# Editing a nanobody against the tail terminator

The starting design is a nanobody of 114 residues, and its target is the tail terminator, possibly just one domain of it.

Target sequence: MIYQAQYEITDQDLPVSTLKPEAIQRFTEDVLQLGMVINGPVEDPTLIDFDGIPWLQIRAEVRDAGQLLGSVGARA

Starting nanobody: QVQLVESGGGLVQAGGSLRLSCAASGSISSINDMGWYRQAPGKQRELVAAIFSYGGLLYADSVKGRFTLSRDNAKNTVYLQMNSLKPEDTAVYYCNVLSDGGYWGQGTQVTVSS

A model of the two together, with the target as the first chain:
């Protein structure tokens, strides 16, 4: 399964080199909350614009975490 | 307990648009992390889109660019705007909380004809 996530850039004074690792960490945590894990390399985050607001977009293949693969036990 | 009620489904032609609503009822401390799921006949329920309290938005690759999540915190409501609908989007759509003891409602049927 391939998912894309978008994270608003709220501190535009920070360089992209700082923001990208933070967004990847957030994506990793968010997919774990959903009971999934990243399955392969994460694509380099891209800068996108929605209605004049900058966002970082992250795209990766994910899979179900299965039982006990470090999942947080997310419930649907 | 938290109860979520889906609405806004219907029959629409391919290329059309629908807006789904997910309204919370009952006693809740926070509706910060919400997701929309869908289940087509004979398939497992799949996550379509999620909105996180920290501002993150997550979409299945198959709906990215066509579906848009938004929320109205004053109304405890999350919306799924669905544009450029395709027959493969035909399913029952459900909303649920992501990190709380949520439960599945009856859903709202979306049917996209070619």
């Amino acid at each position: 399964m391939i998912y894309q996530a978008q994270y608003e850039i709220t501190d535009q004074d920070l360089p992209v080199s700082t923001l990208k690792p933070e967004a990847i960490q957030r994506f990793t945590e968010d997919v774990l909350q959903l009971g999934m894990v990243i399955n392969g390399p994460v694509e380099d985050p891209t800068l996108i614009d929605f209605d004049g607001i900058p966002w970082l977009q992250i795209r990766a293949e994910v899979r179900d975490a299965g039982q006990l693969l470090g999942s947080v036990g997310a419930r649907a | 307990q938290v109860q979520l009620v889906e609405s806004g489904g219907g029959l629409v032609q391919a290329g059309g648009s629908l807006r789904l609503s997910c309204a919370a009822s009952g006693s809740i401390s926070s509706i910060n992390d919400m997701g929309w799921y869908r289940q087509a006949p004979g398939k497992q329920r799949e996550l379509v889109a999620a909105i996180f309290s920290y501002g993150g938005l997550l979409y299945a690759d198959s709906v990215k660019g066509r579906f848009t999540l938004s929320r109205d915190n004053a109304k405890n409501t999350v919306y799924l705007q669905m544009n450029s609908l395709k027959p493969e989007d035909t399913a029952v759509y459900y909303c649920n909380v992501l990190s709380d003891g949520g439960y599945w409602g009856q859903g709202t049927q979306v049917t996209v004809s070619s």

Numbering is sequential along each chain. All structures and binding changes here are a computer model's predictions, not measurements.

The nanobody sits mainly on CDR2 and the neighboring framework. Its Leu47, Leu57, Tyr59 and Asp61 hydrogen-bond along the target's first strand, and Asp61 also forms a salt bridge with target Arg59. Against a target helix, binder Phe52 covers Asp30 and Leu34, Tyr54 meets Arg26, and Leu98 touches Leu34. Binder Leu58 spans strand and helix.

Each variant is compared with the baseline, the best design so far.

## Gly56Thr

Does Gly56Thr improve binding, or is it a liability? It improves predicted binding and joins the baseline. This CDR2 glycine only grazes target Gln6 and Tyr7, whereas threonine rests against Tyr7, plausibly filling an empty space. Binder Glu46 also gains target Met1 and binder Ala50 gains Leu34, though Leu57 loses its backbone hydrogen bond to target Gln6.

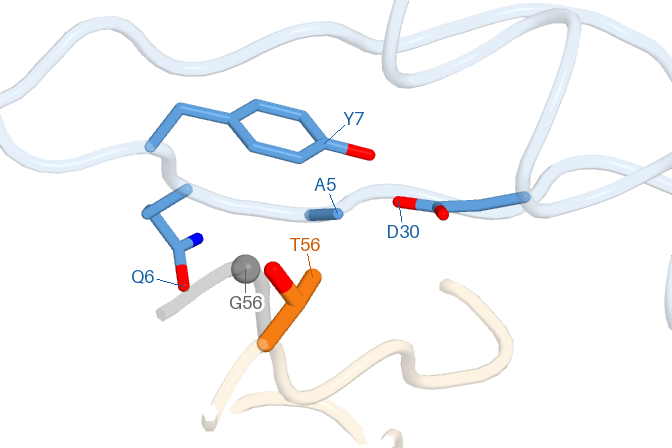
Gly56Thr beside target Gln6 and Tyr7, with the old residue gray, the new one orange and target residues blue. Here and below, any dashes link polar atoms that lie close in one sampled model; some don't hold up in repeat predictions, and the text doesn't count them.

## Phe52Leu and Tyr59Arg

Is binding lower or higher after Phe52Leu and Tyr59Arg? It is predicted to be far lower, with no reliable placement of the binder. In the baseline, Phe52 lies across target Asp30, Gln33 and Leu34, while Tyr59 pairs backbones with target Gln4. Leucine may cover the helix less well, but either CDR2 edit could be responsible.

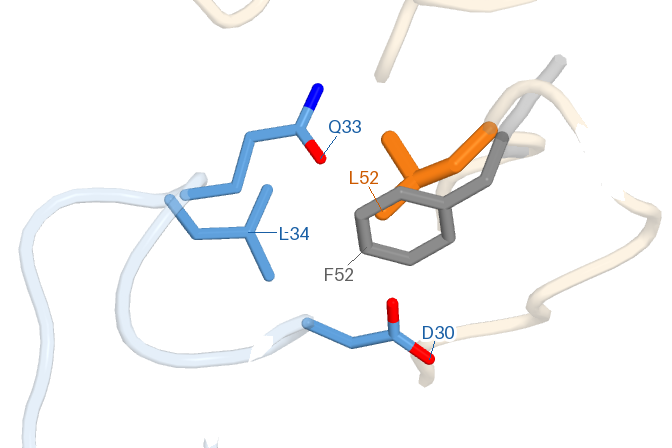
Phe52Leu overlaid on the earlier pose, near target Asp30, Gln33 and Leu34.

## Ala50Val and Leu57Gln

Are Ala50Val and Leu57Gln good or bad for binding? Good, the model says, and both CDR2 edits carry forward. Valine keeps alanine's contact with target Leu34, perhaps fitting that hydrophobic side chain more snugly. Glutamine, like leucine, only skims target Gln4, Ala5 and Gln6. The contacts are essentially unchanged, and neither edit can claim the credit alone.

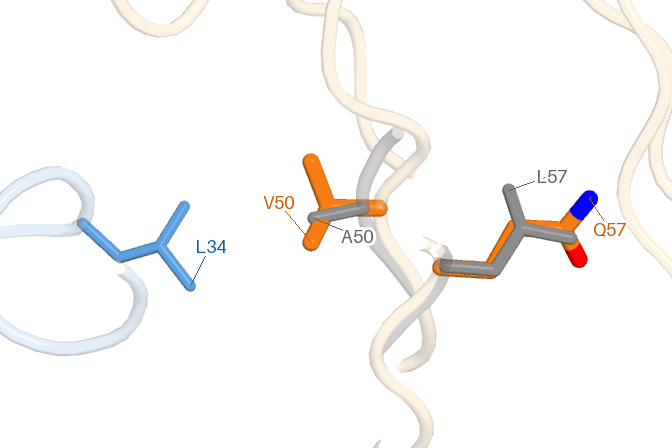
Ala50Val and Leu57Gln, shown with target Leu34.

## Leu58Ser

Would you expect Leu58Ser to loosen the binder's hold? Yes, the predicted hold loosens greatly, and no trustworthy pose remains. Leu58 in CDR2 nestles among target Tyr3, Phe27 and Leu34, where strand meets helix. A small, polar serine presumably leaves that hydrophobic patch unfilled.

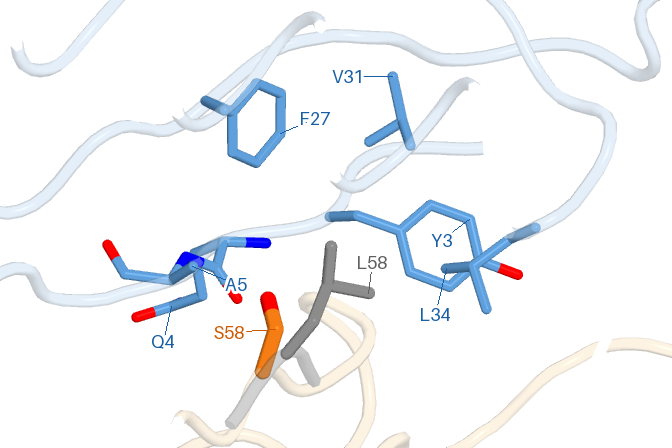
Leu58Ser overlaid on the earlier pose, among target Tyr3, Phe27, Val31 and Leu34.

## Tyr59Ser

Does Tyr59Ser make a better, worse or equivalent binder? An equivalent one by prediction, so tyrosine stays. The backbone bond to target Gln4 survives, as it needs no ring. Serine adds a hydrogen bond to Gln4 while binder Asp61 loses its own, and binder Lys64 gains one to target Gln57. These changes may roughly cancel.

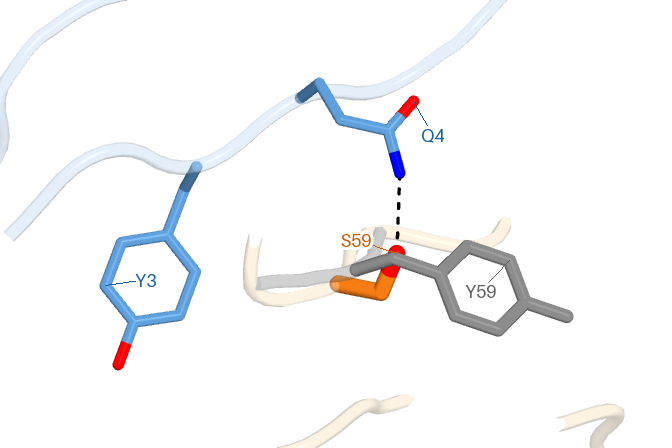
Tyr59Ser beside target Tyr3 and Gln4.

## Asp33Ser

What is the binding outcome of Asp33Ser? A predicted improvement, and serine enters the baseline. The CDR1 aspartate, hydrogen-bonded to target Gln33 at the start, by now only brushes it, and serine just brushes target Leu34. Binder Leu58 loses target Phe27 and Leu34, and binder Leu98 loses Leu34, so contacts do not explain the gain. Removing a negative charge near a helix bearing Asp30 might help.

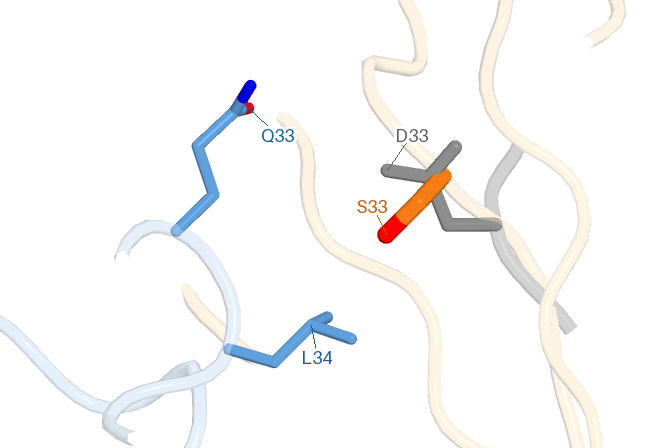
Asp33Ser near target Gln33 and Leu34.

## Tyr54Leu and Tyr59Ala

Do Tyr54Leu and Tyr59Ala improve binding, or are they a liability? They are a large predicted liability, and the pose shifts. Tyr54 in CDR2 now hydrogen-bonds to target Asp30 and Gln33; leucine has no hydroxyl and finds no lasting contact. Ala59 keeps the backbone bond to target Gln4, though binder Asp61 loses its bond there. Since serine is tolerated at 59, Tyr54Leu is the likelier cause.

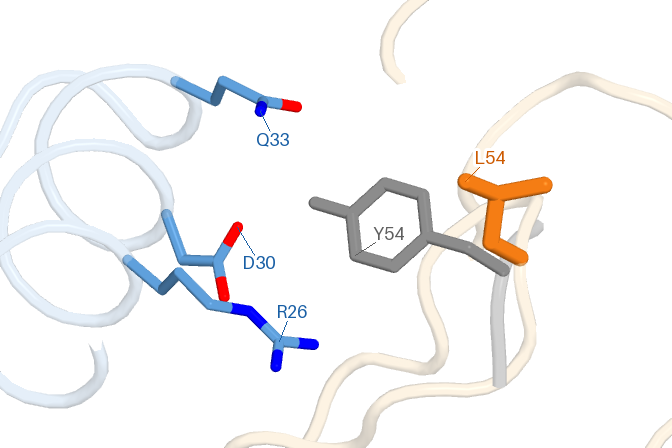
Tyr54Leu near target Arg26, Asp30 and Gln33.

## Thr56His and Asn96Tyr

Is binding lower or higher after Thr56His and Asn96Tyr? Much lower in the model. Histidine keeps threonine's contact with target Tyr7, reaches Arg26 and hydrogen-bonds to Asp30. Binder Leu58 gains target Phe27 and Val31, but Tyr54 no longer rests on Asp30. Position 96 in CDR3 has no steady target contact either way. Histidine may crowd Tyr54, or the new tyrosine may disturb CDR3; added contacts evidently guarantee nothing.

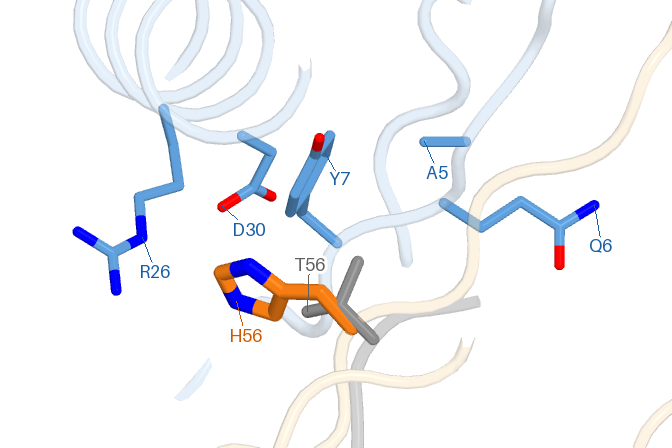
Thr56His near target Tyr7, Arg26 and Asp30.

## Leu98Ile

Is Leu98Ile good or bad for binding? Neither, by prediction, and leucine stays. This CDR3 leucine now leans on Gly73 in a target loop, while isoleucine lightly touches target Gln33 and Leu34. The Gly73 contact therefore seems dispensable, at least with a similar hydrophobic side chain in place.

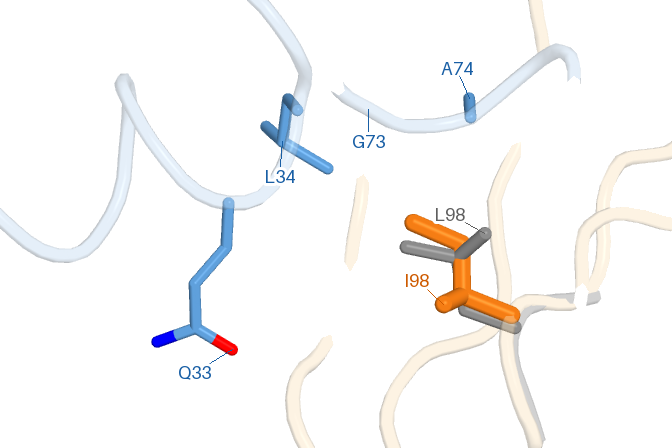
Leu98Ile with target Gln33, Leu34, Gly73 and Ala74.

## Val50Leu and Gly102Thr

Would you expect Val50Leu and Gly102Thr to loosen the hold? Yes, sharply in the model, which cannot settle on a pose. Val50 already meets target Leu34, so a longer leucine may not fit. Gly102 in CDR3 grazes target Ala74, and threonine could crowd that loop or restrict the binder's backbone. The two effects cannot be separated.

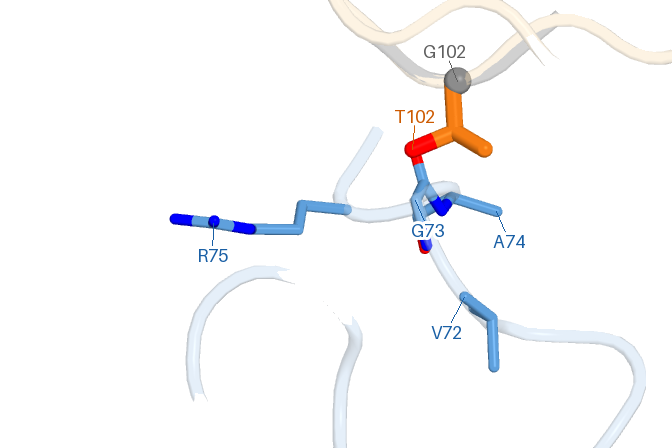
Gly102Thr overlaid on the earlier pose, beside target Gly73, Ala74 and Arg75.

## Leu58Tyr and Leu98Tyr

Do Leu58Tyr and Leu98Tyr make a better, worse or equivalent binder? A far worse one is predicted, with no dependable pose. In the baseline, Leu58 sits against target Tyr3 and Leu98 against target Gly73. Tyrosine is bulkier and more polar, and could be a poor fit at either site.

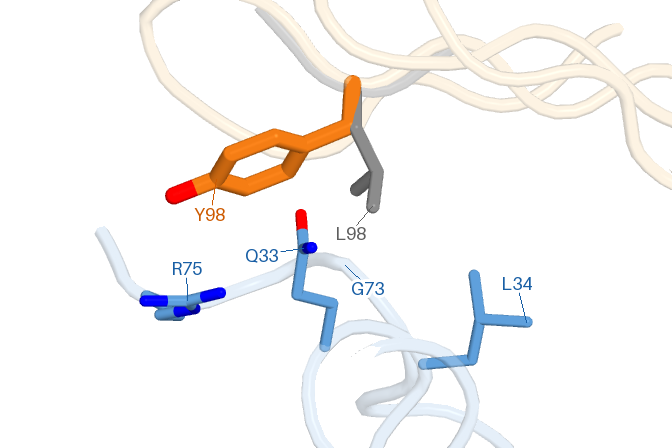
Leu98Tyr overlaid on the earlier pose, near target Gln33, Leu34, Gly73 and Arg75.

## Phe52Ser and Leu98Tyr

What is the binding outcome of Phe52Ser and Leu98Tyr? A large predicted reduction, again without a credible pose. Serine gives up the ring covering target Asp30, Gln33 and Leu34, while tyrosine adds bulk near target Gly73. Leu98Tyr is shared with the previous variant, so the lost ring cannot be blamed with certainty.

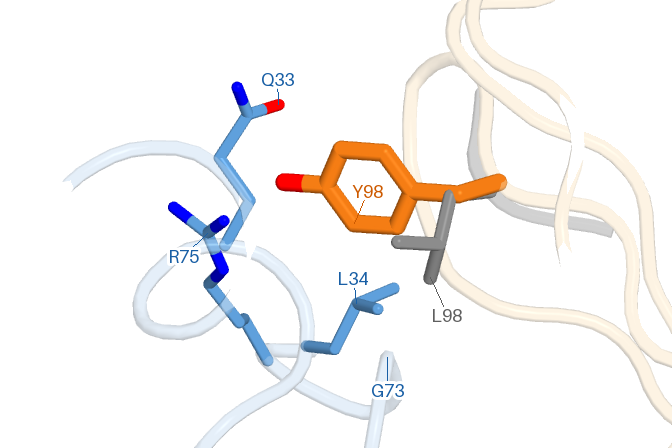
Leu98Tyr, from the pair with Phe52Ser, overlaid on the earlier pose near target Gln33, Leu34 and Gly73.

## Tyr59His and Gly101Leu

Do Tyr59His and Gly101Leu improve binding, or are they a liability? A liability, the model says. Histidine keeps the backbone bond to target Gln4 and adds hydrogen bonding and packing there. Leucine at 101 in CDR3 skims target Leu34 and Gly35, where glycine had no steady contact. Binder Leu58 gains target Phe27, and Leu98 gains Gln33 and Leu34. These additions do not explain the decline; CDR3 may need glycine's flexibility.

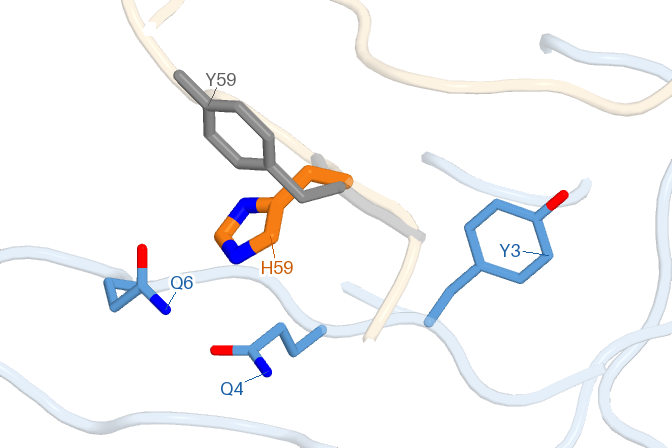
Tyr59His beside target Tyr3, Gln4 and Gln6.

## Phe52Val and Gln57Asn

Is binding lower or higher after Phe52Val and Gln57Asn? Far lower by prediction, with the binder's position left uncertain. Binder Gln57 only skims the target strand, whereas Phe52 lies directly on the helix. Valine's short reach is thus the more plausible cause, though it is not tested alone.

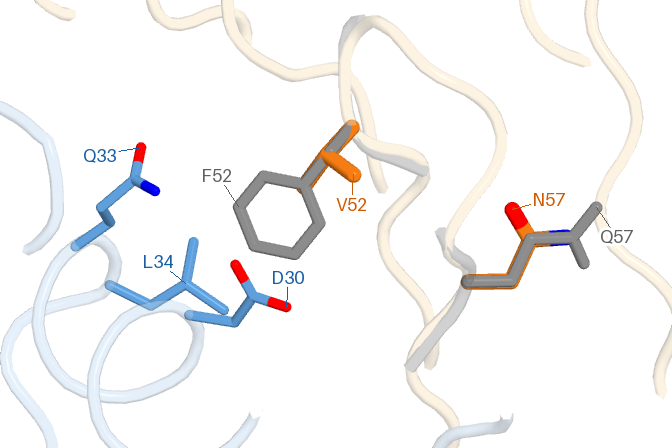
Phe52Val and Gln57Asn overlaid on the earlier pose, with target Asp30, Gln33 and Leu34.

## Thr56Lys

Is Thr56Lys good or bad for binding? Very bad in the model, and the binder adopts a different pose. Threonine's contact with target Tyr7 disappears, and lysine finds no steady partner. A long, charged side chain seems ill suited to a spot that compact threonine fills.

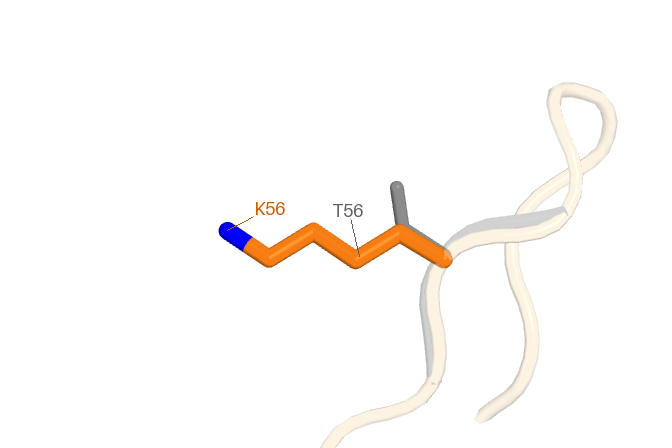
Thr56Lys with the old binder overlaid on the new pose, where no target residue is near enough to draw.

## Phe52Gly and Tyr54Arg

Would you expect Phe52Gly and Tyr54Arg to loosen the hold? Yes, the computed hold is far weaker, and no convincing pose emerges. Both rings facing the target helix go at once, with Phe52's packing and Tyr54's hydrogen bonds. Arginine could in principle pair with target Asp30, but nothing here suggests that it compensates.

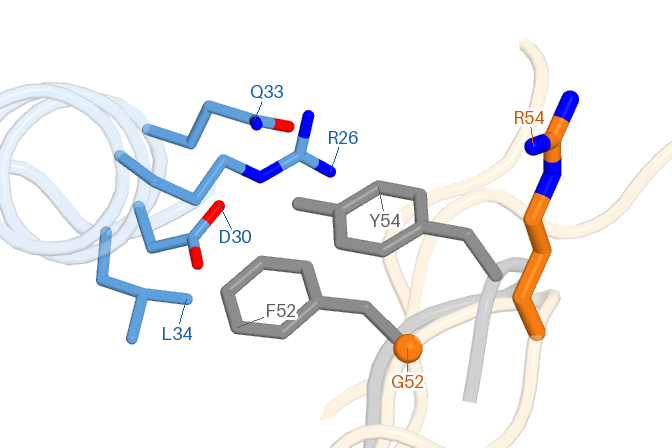
Phe52Gly and Tyr54Arg overlaid on the earlier pose, near target Arg26, Asp30, Gln33 and Leu34.

## Tyr59Phe

Does Tyr59Phe make a better, worse or equivalent binder? Equivalent, according to the model, so tyrosine remains. The backbone bond to target Gln4 persists, and binder Leu58 regains target Phe27. Together with Tyr59Ser, this suggests that position 59 works chiefly through its backbone.

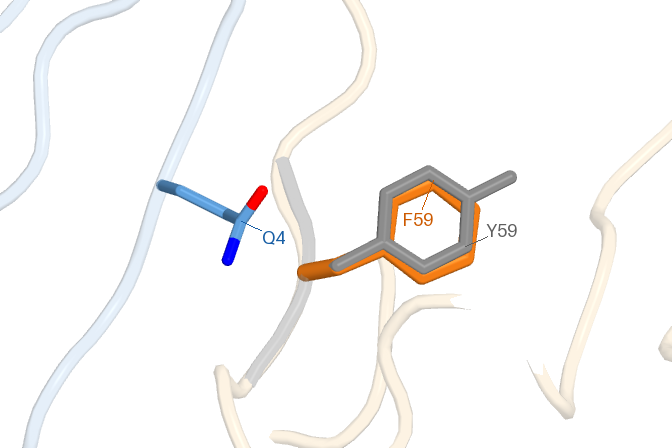
Tyr59Phe beside target Gln4.

## Asn96Thr and Gly101Asn

What is the binding outcome of Asn96Thr and Gly101Asn? A predicted reduction. Neither CDR3 position holds a steady target contact before or after, and binder Leu47 gains target Met36, so contacts offer no explanation. An altered loop shape is possible, consistent with the other losses involving positions 96 and 101.

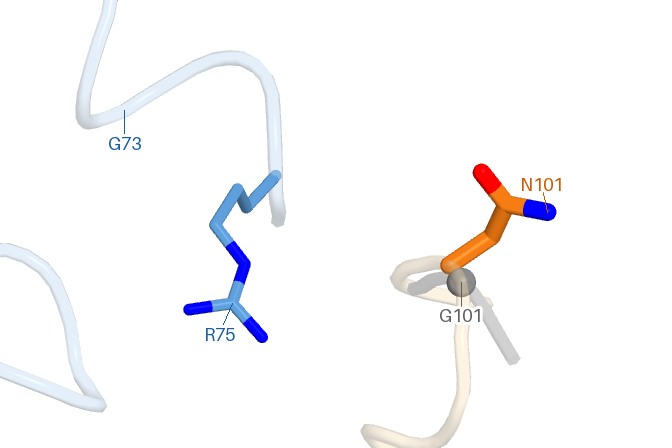
Gly101Asn with target Gly73 and Arg75.

## Thr56Tyr

Does Thr56Tyr improve binding, or is it a liability? It is a severe predicted liability, leaving no reliable pose. A ring might seem a natural partner for target Tyr7, which threonine touches. Yet the histidine, lysine and tyrosine variants all fare badly, suggesting room for only a small side chain.

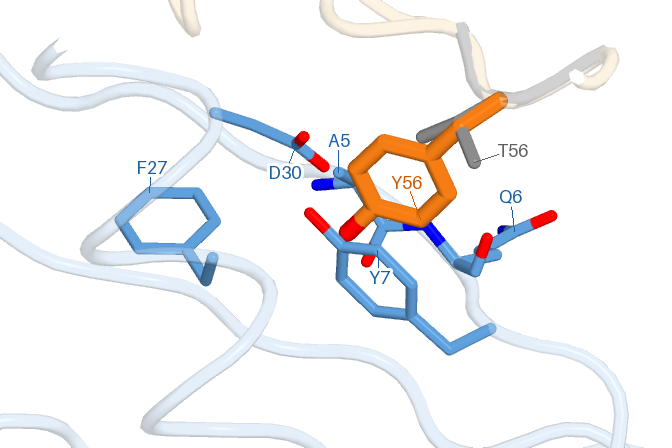
Thr56Tyr overlaid on the earlier pose, near target Gln6, Tyr7, Phe27 and Asp30.

## The best design and what the target wants

The best design carries Asp33Ser, Ala50Val, Gly56Thr and Leu57Gln. It is predicted to bind far better than the start, with a confidently modelled interface.

Final nanobody: QVQLVESGGGLVQAGGSLRLSCAASGSISSINSMGWYRQAPGKQRELVAVIFSYGTQLYADSVKGRFTLSRDNAKNTVYLQMNSLKPEDTAVYYCNVLSDGGYWGQGTQVTVSS

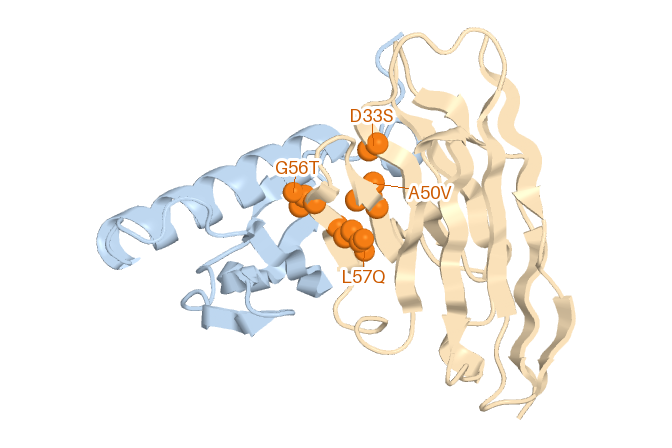
The final complex, with the target pale blue, the binder pale orange and the changed side chains as orange spheres.

Along the target's first strand, the predictions favor backbone pairing, from binder position 59 to Gln4 and from Asp61 to Ile2. Serine or phenylalanine serves as well as tyrosine at 59. Binder Leu47's bond to target Tyr3 and Asp61's salt bridge to target Arg59 also persist, though neither position is varied. Beside these, the model prefers hydrophobic leucine at 58 against target Tyr3 and compact threonine at 56 against target Tyr7.

On the helix, the predictions favor a small hydrophobic residue at binder position 50 against Leu34, phenylalanine at 52 across Asp30, Gln33 and Leu34, and a hydrogen-bonding tyrosine at 54. All three preferences rest on paired edits. Serine is preferred to aspartate at binder position 33, and leucine or isoleucine suits 98.

The predictions argue against long or bulky side chains at binder position 56 and serine at 58. More tentatively, they discourage removing the rings at 52 and 54, placing tyrosine at 58 or 98, and replacing CDR3's Asn96, Gly101 or Gly102, even when new contacts appear.